Researcher: The target is the 10 kDa chaperonin from Rhodospirillales.

Target sequence: MAIAERVIFQPYVEAKRGGGVKPGLPVACRSPEDGQRRAEKAMAGGMIVGGHVVRIMADEDAGDYGEPEFLHVYGRVPEAA

Starting minibinder sequence: SPAIIYDPKKVKTPEDFLEAVKKNHPELKPDPKQPKVRENKELKIWFAMFRDKNGRLVLIIGFLTKKGVVWLRFNL

Modeller: The structures and the effects on binding are all computed rather than measured, so they may be mistaken.

Researcher: What does the binder mutation F47→W do?

Modeller: F47, on the binder's second strand, rests against target Y65, E67 and P68. Tryptophan is predicted to stabilize the complex, and this mutant becomes the template, the design on which further mutations are made. W47 lies over target G66, E67 and P68, while binder L57 picks up target Y65 and binder P2 reaches target L25. The broader ring may cover this stretch more fully.

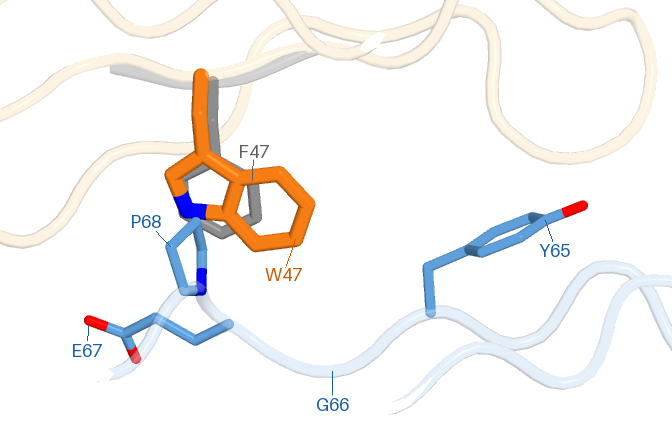
F47→W beside target Y65, G66, E67 and P68, with the old side chain gray, the new one orange and target residues blue. These views use one predicted model apiece and draw its polar contacts as dashes; only those that persist from model to model count as bonds in the text.

Researcher: And M49→Y, on the same strand?

Modeller: M49 leans on target Y65. The mutant scores above the template and takes its place. Y49 keeps that contact and adds a hydrogen bond to the backbone of target G66. Tyrosine probably suits the site because it offers both a ring to meet the target's ring and a hydroxyl to reach the main chain.

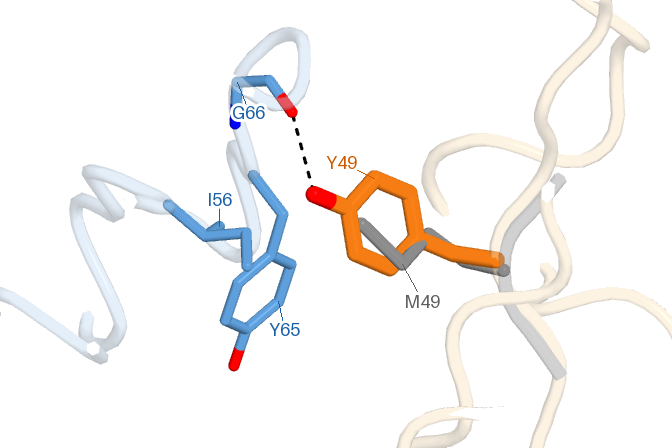
M49→Y with target I56, Y65 and G66.

Researcher: Binder W47 covers target G66, E67 and P68. What happens with W47→Y?

Modeller: It scores about level with the template, so tryptophan stays. Y47 touches target E67 and P68, and binder L43 gains a contact with target F70. Covering E67 and P68 seems to matter more than reaching G66.

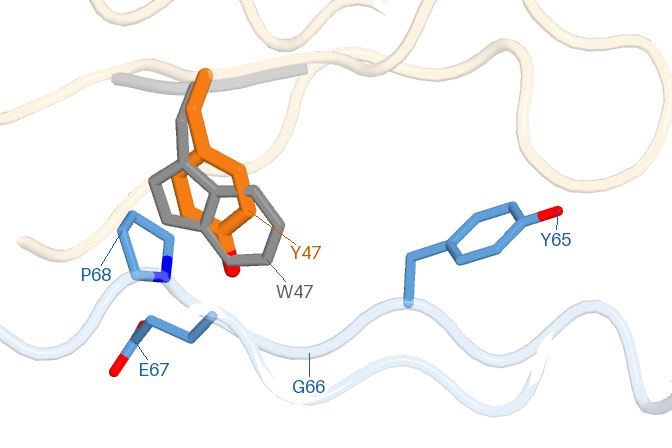
W47→Y beside target Y65, G66, E67 and P68.

Researcher: What about L76→Y, at the binder's C-terminus?

Modeller: L76 sits against target R6 and hydrogen-bonds to it through its own backbone. Tyrosine is predicted to destabilize the complex greatly, and leucine is kept. The new residue cannot be placed reliably, so its contacts offer no explanation. The ring may simply be too bulky here.

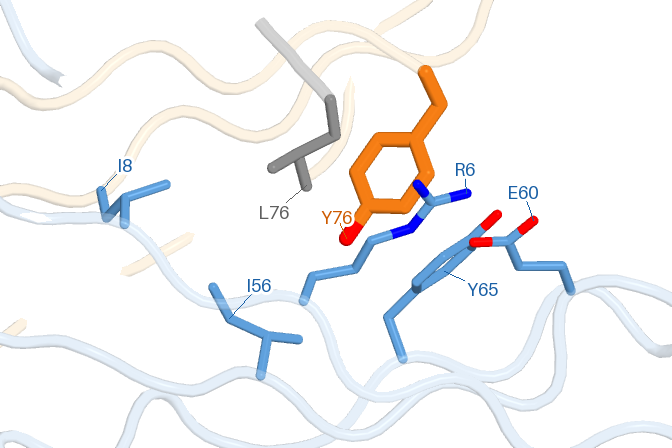
L76→Y with target R6, I8, I56, E60 and Y65.

Researcher: How does L72→H fare on the fourth strand?

Modeller: L72 nestles among target Q10, Y12 and P23. This mutant scores far below the template and is dropped. Histidine touches the same residues and even hydrogen-bonds to target Y12. Elsewhere, binder L43 gains target F70, but binder F74 loses target V54. The site probably favors a nonpolar side chain, with the new bond failing to repay the cost of taking a polar ring out of water.

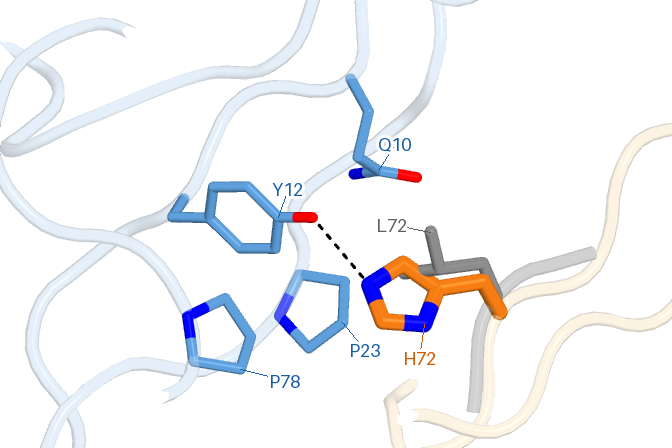
L72→H among target Q10, Y12, P23 and P78.

Researcher: Next to it, binder W71 only grazes target P23. What does W71→E do?

Modeller: Glutamate is predicted to stabilize the complex, and it joins W47 and Y49 in the template. E71 has just as little contact with the target, though binder A3 now meets target K22 and binder K44 hydrogen-bonds to the backbone of target A81. The benefit looks indirect. Perhaps a charged side chain suits a position outside the interface better than a large hydrophobic ring does.

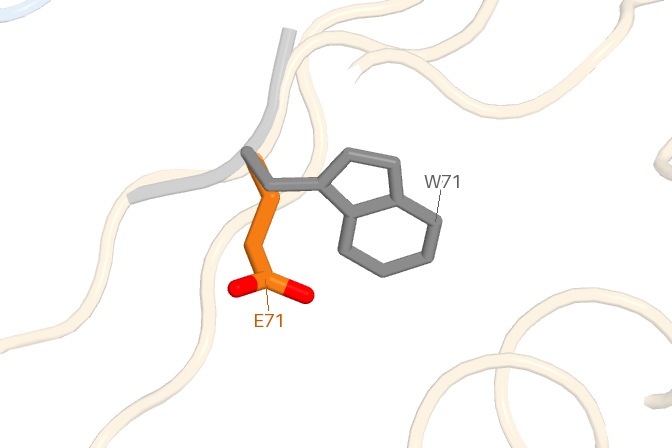
W71→E, with no target residue near enough to be drawn.

Researcher: What comes of Y49→R?

Modeller: Y49 rests on target Y65 and bonds to the backbone of target G66. Arginine scores far below it, so tyrosine remains. R49 still touches Y65, but its hydrogen bond goes to the backbone of target G63. Contacts shift widely: binder I5, I45 and F63 gain target P23, P68 and A80, respectively, while binder Q34, K44 and F63 lose their packing against target Y65, A80 and F70. A flexible, charged chain apparently cannot seat the binder as the ring does.

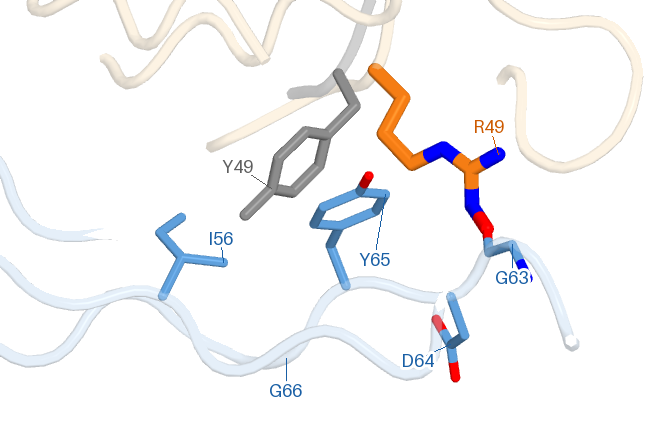
Y49→R with target I56, G63, D64, Y65 and G66.

Researcher: How does W47→Y compare now that the template carries E71?

Modeller: Here W47 contacts target E67 and P68. The predicted stability is essentially unchanged, and the template keeps W47. Tyrosine holds those contacts and adds a hydrogen bond to E67, while binder L43, L59 and L76 gain target F70, P68 and I8, respectively. Either ring seems adequate, and extra contacts need not mean a better design.

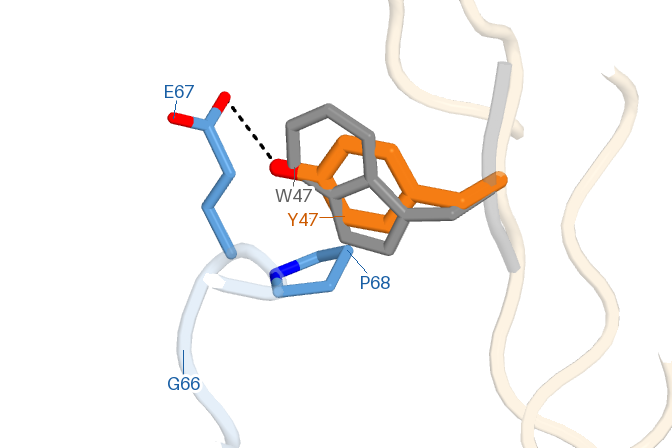
W47→Y beside target G66, E67 and P68.

Researcher: And Q34→T, in a binder loop?

Modeller: Q34 lies against target Y65 and hydrogen-bonds to the target backbone at G63 and Y65. The mutant scores on a par with the template, which stays as it is. Threonine keeps the packing but neither bond. Binder Y49 and L76 both gain target I56, and binder K66 loses target A81. The glutamine's bonds may be worth little, or the new packing may offset their loss.

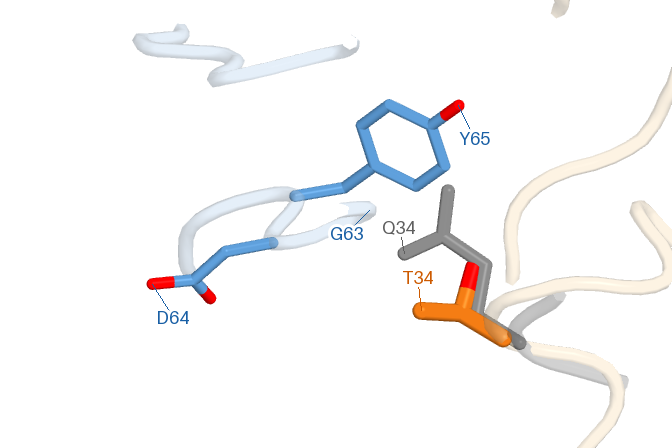
Q34→T near target G63, D64 and Y65.

Researcher: Binder I45, on the second strand, hardly reaches target P68 and F70. What is the effect of I45→L?

Modeller: The two score about alike, and isoleucine is retained. Leucine does settle against target F70, but exchanging such similar side chains at what looks like the rim of the interface seems to matter little.

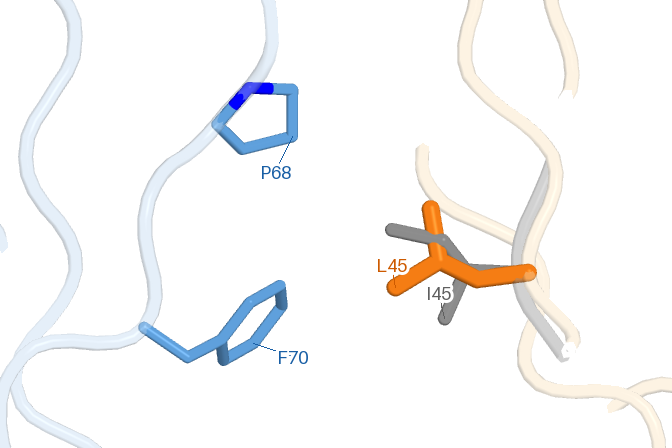
I45→L with target P68 and F70.

Researcher: What about Y49→M, which restores the starting residue?

Modeller: Y49 has its ring on target Y65 and its hydrogen bond to the backbone of target G66. Methionine is predicted to destabilize the complex and is not carried forward. It still contacts Y65 but lacks the bond, which supports the idea that tyrosine contributes through its ring and hydroxyl together.

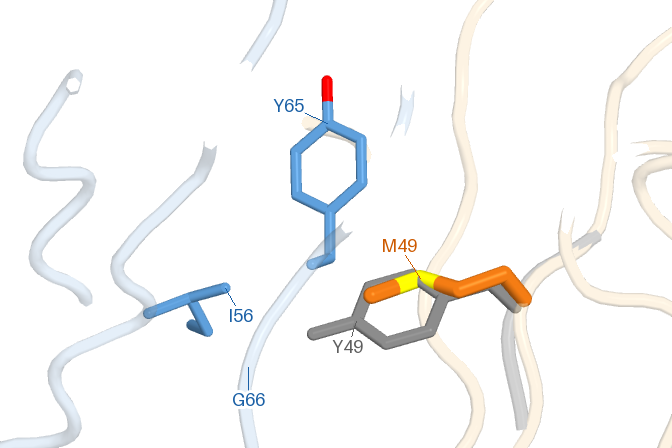
Y49→M beside target I56, Y65 and G66.

Researcher: What does L76→N do?

Modeller: In this template, the backbone of L76 hydrogen-bonds to target R6. The mutant scores far below the template, so leucine stays. N76 touches R6 without that bond, and binder K66 loses target A81. Since tyrosine also fares badly, an aliphatic side chain of leucine's size may be what positions the end of the binder.

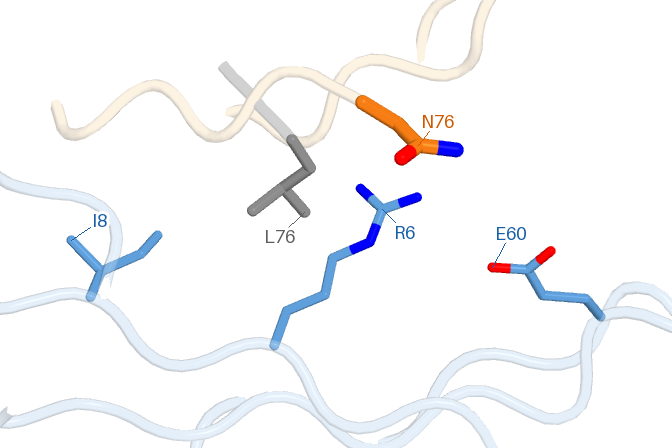
L76→N with target R6, I8 and E60.

Researcher: On the third strand, binder T65 rests on target E79. How does T65→M fare?

Modeller: It is predicted to destabilize the complex severely and is set aside. Methionine contacts target P78 instead. The main-chain hydrogen bond between binder L64 and target A81 disappears, as does the bond from binder K67 to the backbone of target G19. The longer side chain probably displaces the target's C-terminal tail, which short, strand-favoring threonine lets lie close.

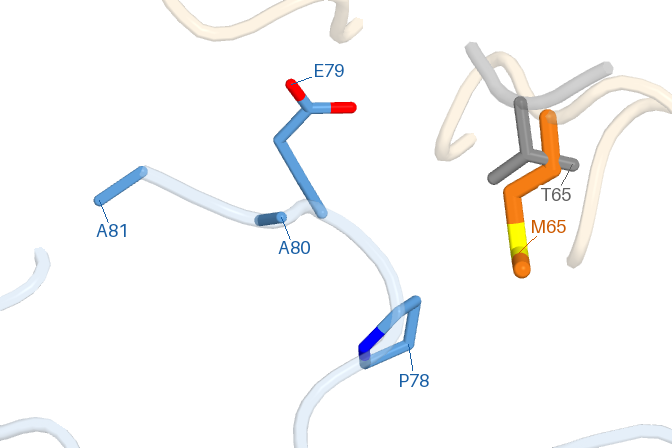
T65→M alongside target P78, E79, A80 and A81.

Researcher: And E71→L?

Modeller: E71 makes only glancing contact with target P23. Leucine scores below it, and the template keeps glutamate. L71 scarcely touches the target either. Binder I5 and V70 gain target K22 and P78, and binder D31 bonds to target Y65. Meanwhile binder A3 loses target K22, and binder Q34 and K67 lose their bonds to the target backbone at G63 and G19. With both leucine and tryptophan behind glutamate, this position seems to prefer polarity or negative charge, though its direct contacts do not explain why.

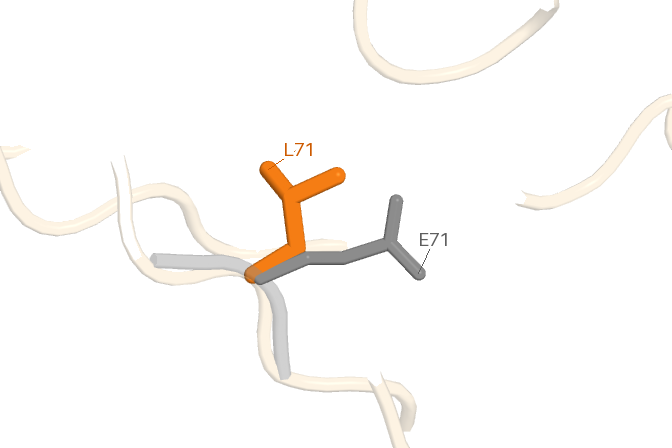
E71→L, with no target residue close enough to appear.

Researcher: What happens with the loop mutation K33→N?

Modeller: K33 hydrogen-bonds to the backbone of target A62. The mutant scores much the same as the template, which keeps lysine. The shorter asparagine only brushes target A62 and G63, so the bond appears dispensable, perhaps because water can readily replace it.

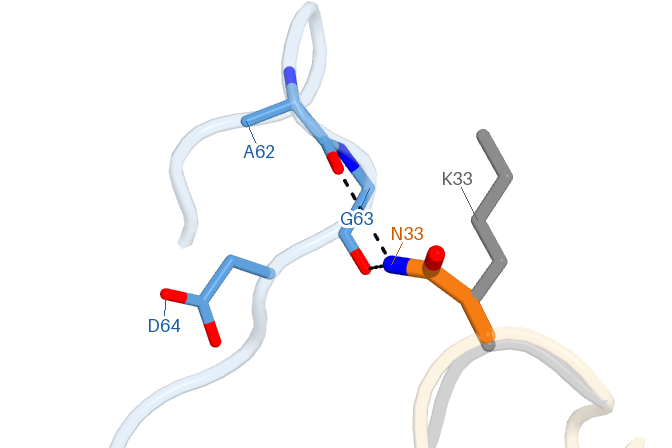
K33→N near target A62, G63 and D64.

Researcher: Binder L64, on the third strand, pairs its backbone with that of target A81. What does L64→E do?

Modeller: Glutamate here is predicted to destabilize the complex, so leucine is retained. The main-chain bond survives, but binder K44 loses its bond to the backbone of A81, and binder N40 no longer packs against target E67. The effect is probably indirect, with leucine helping to hold the binder's own strands in place.

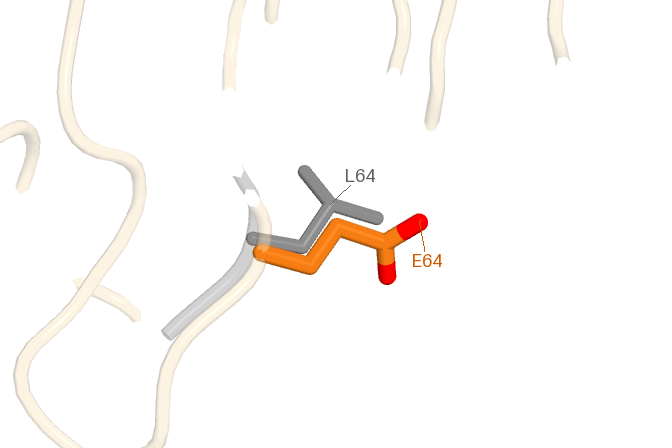
L64→E, with no target residue within drawing range.

Researcher: Which design ranks highest overall?

Modeller: The template carrying F47→W, M49→Y and W71→E. It scores far above the starting design, and its interface is predicted with confidence.

Final sequence: SPAIIYDPKKVKTPEDFLEAVKKNHPELKPDPKQPKVRENKELKIWWAYFRDKNGRLVLIIGFLTKKGVVELRFNL

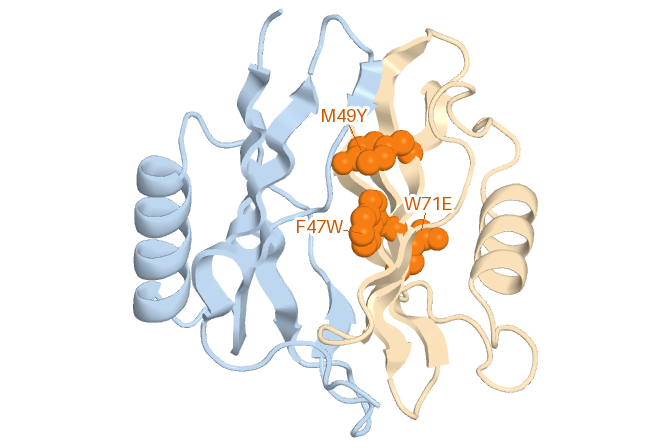
The whole final complex, with the target pale blue, the binder pale orange and the side chains that differ from the start as orange spheres.

Researcher: What does this target want from a binder?

Modeller: The predictions favor aromatic side chains along target Y65 to P68: tryptophan or tyrosine at binder position 47, and tyrosine at 49, where it also bonds to the target backbone. They favor leucine at binder 72, against target Q10, Y12 and P23, and at binder 76, beside target R6. Along the target's tail, they favor leucine at binder 64 and compact threonine at 65, with the backbone pairing to target A81 intact. Binder L59, I61, F63 and F74 add hydrophobic packing in the model, though no mutant tests them.

Just off the interface, glutamate is preferred to hydrophobic residues at binder 71, while binder 33, 34 and 45 tolerate the substitutions tried. The changes to avoid in the binder, according to the predictions, are giving up the ring at 49, putting a polar ring at 72, lengthening 65, placing an acid at 64, and replacing leucine at 76 with a bulky aromatic or a small polar side chain.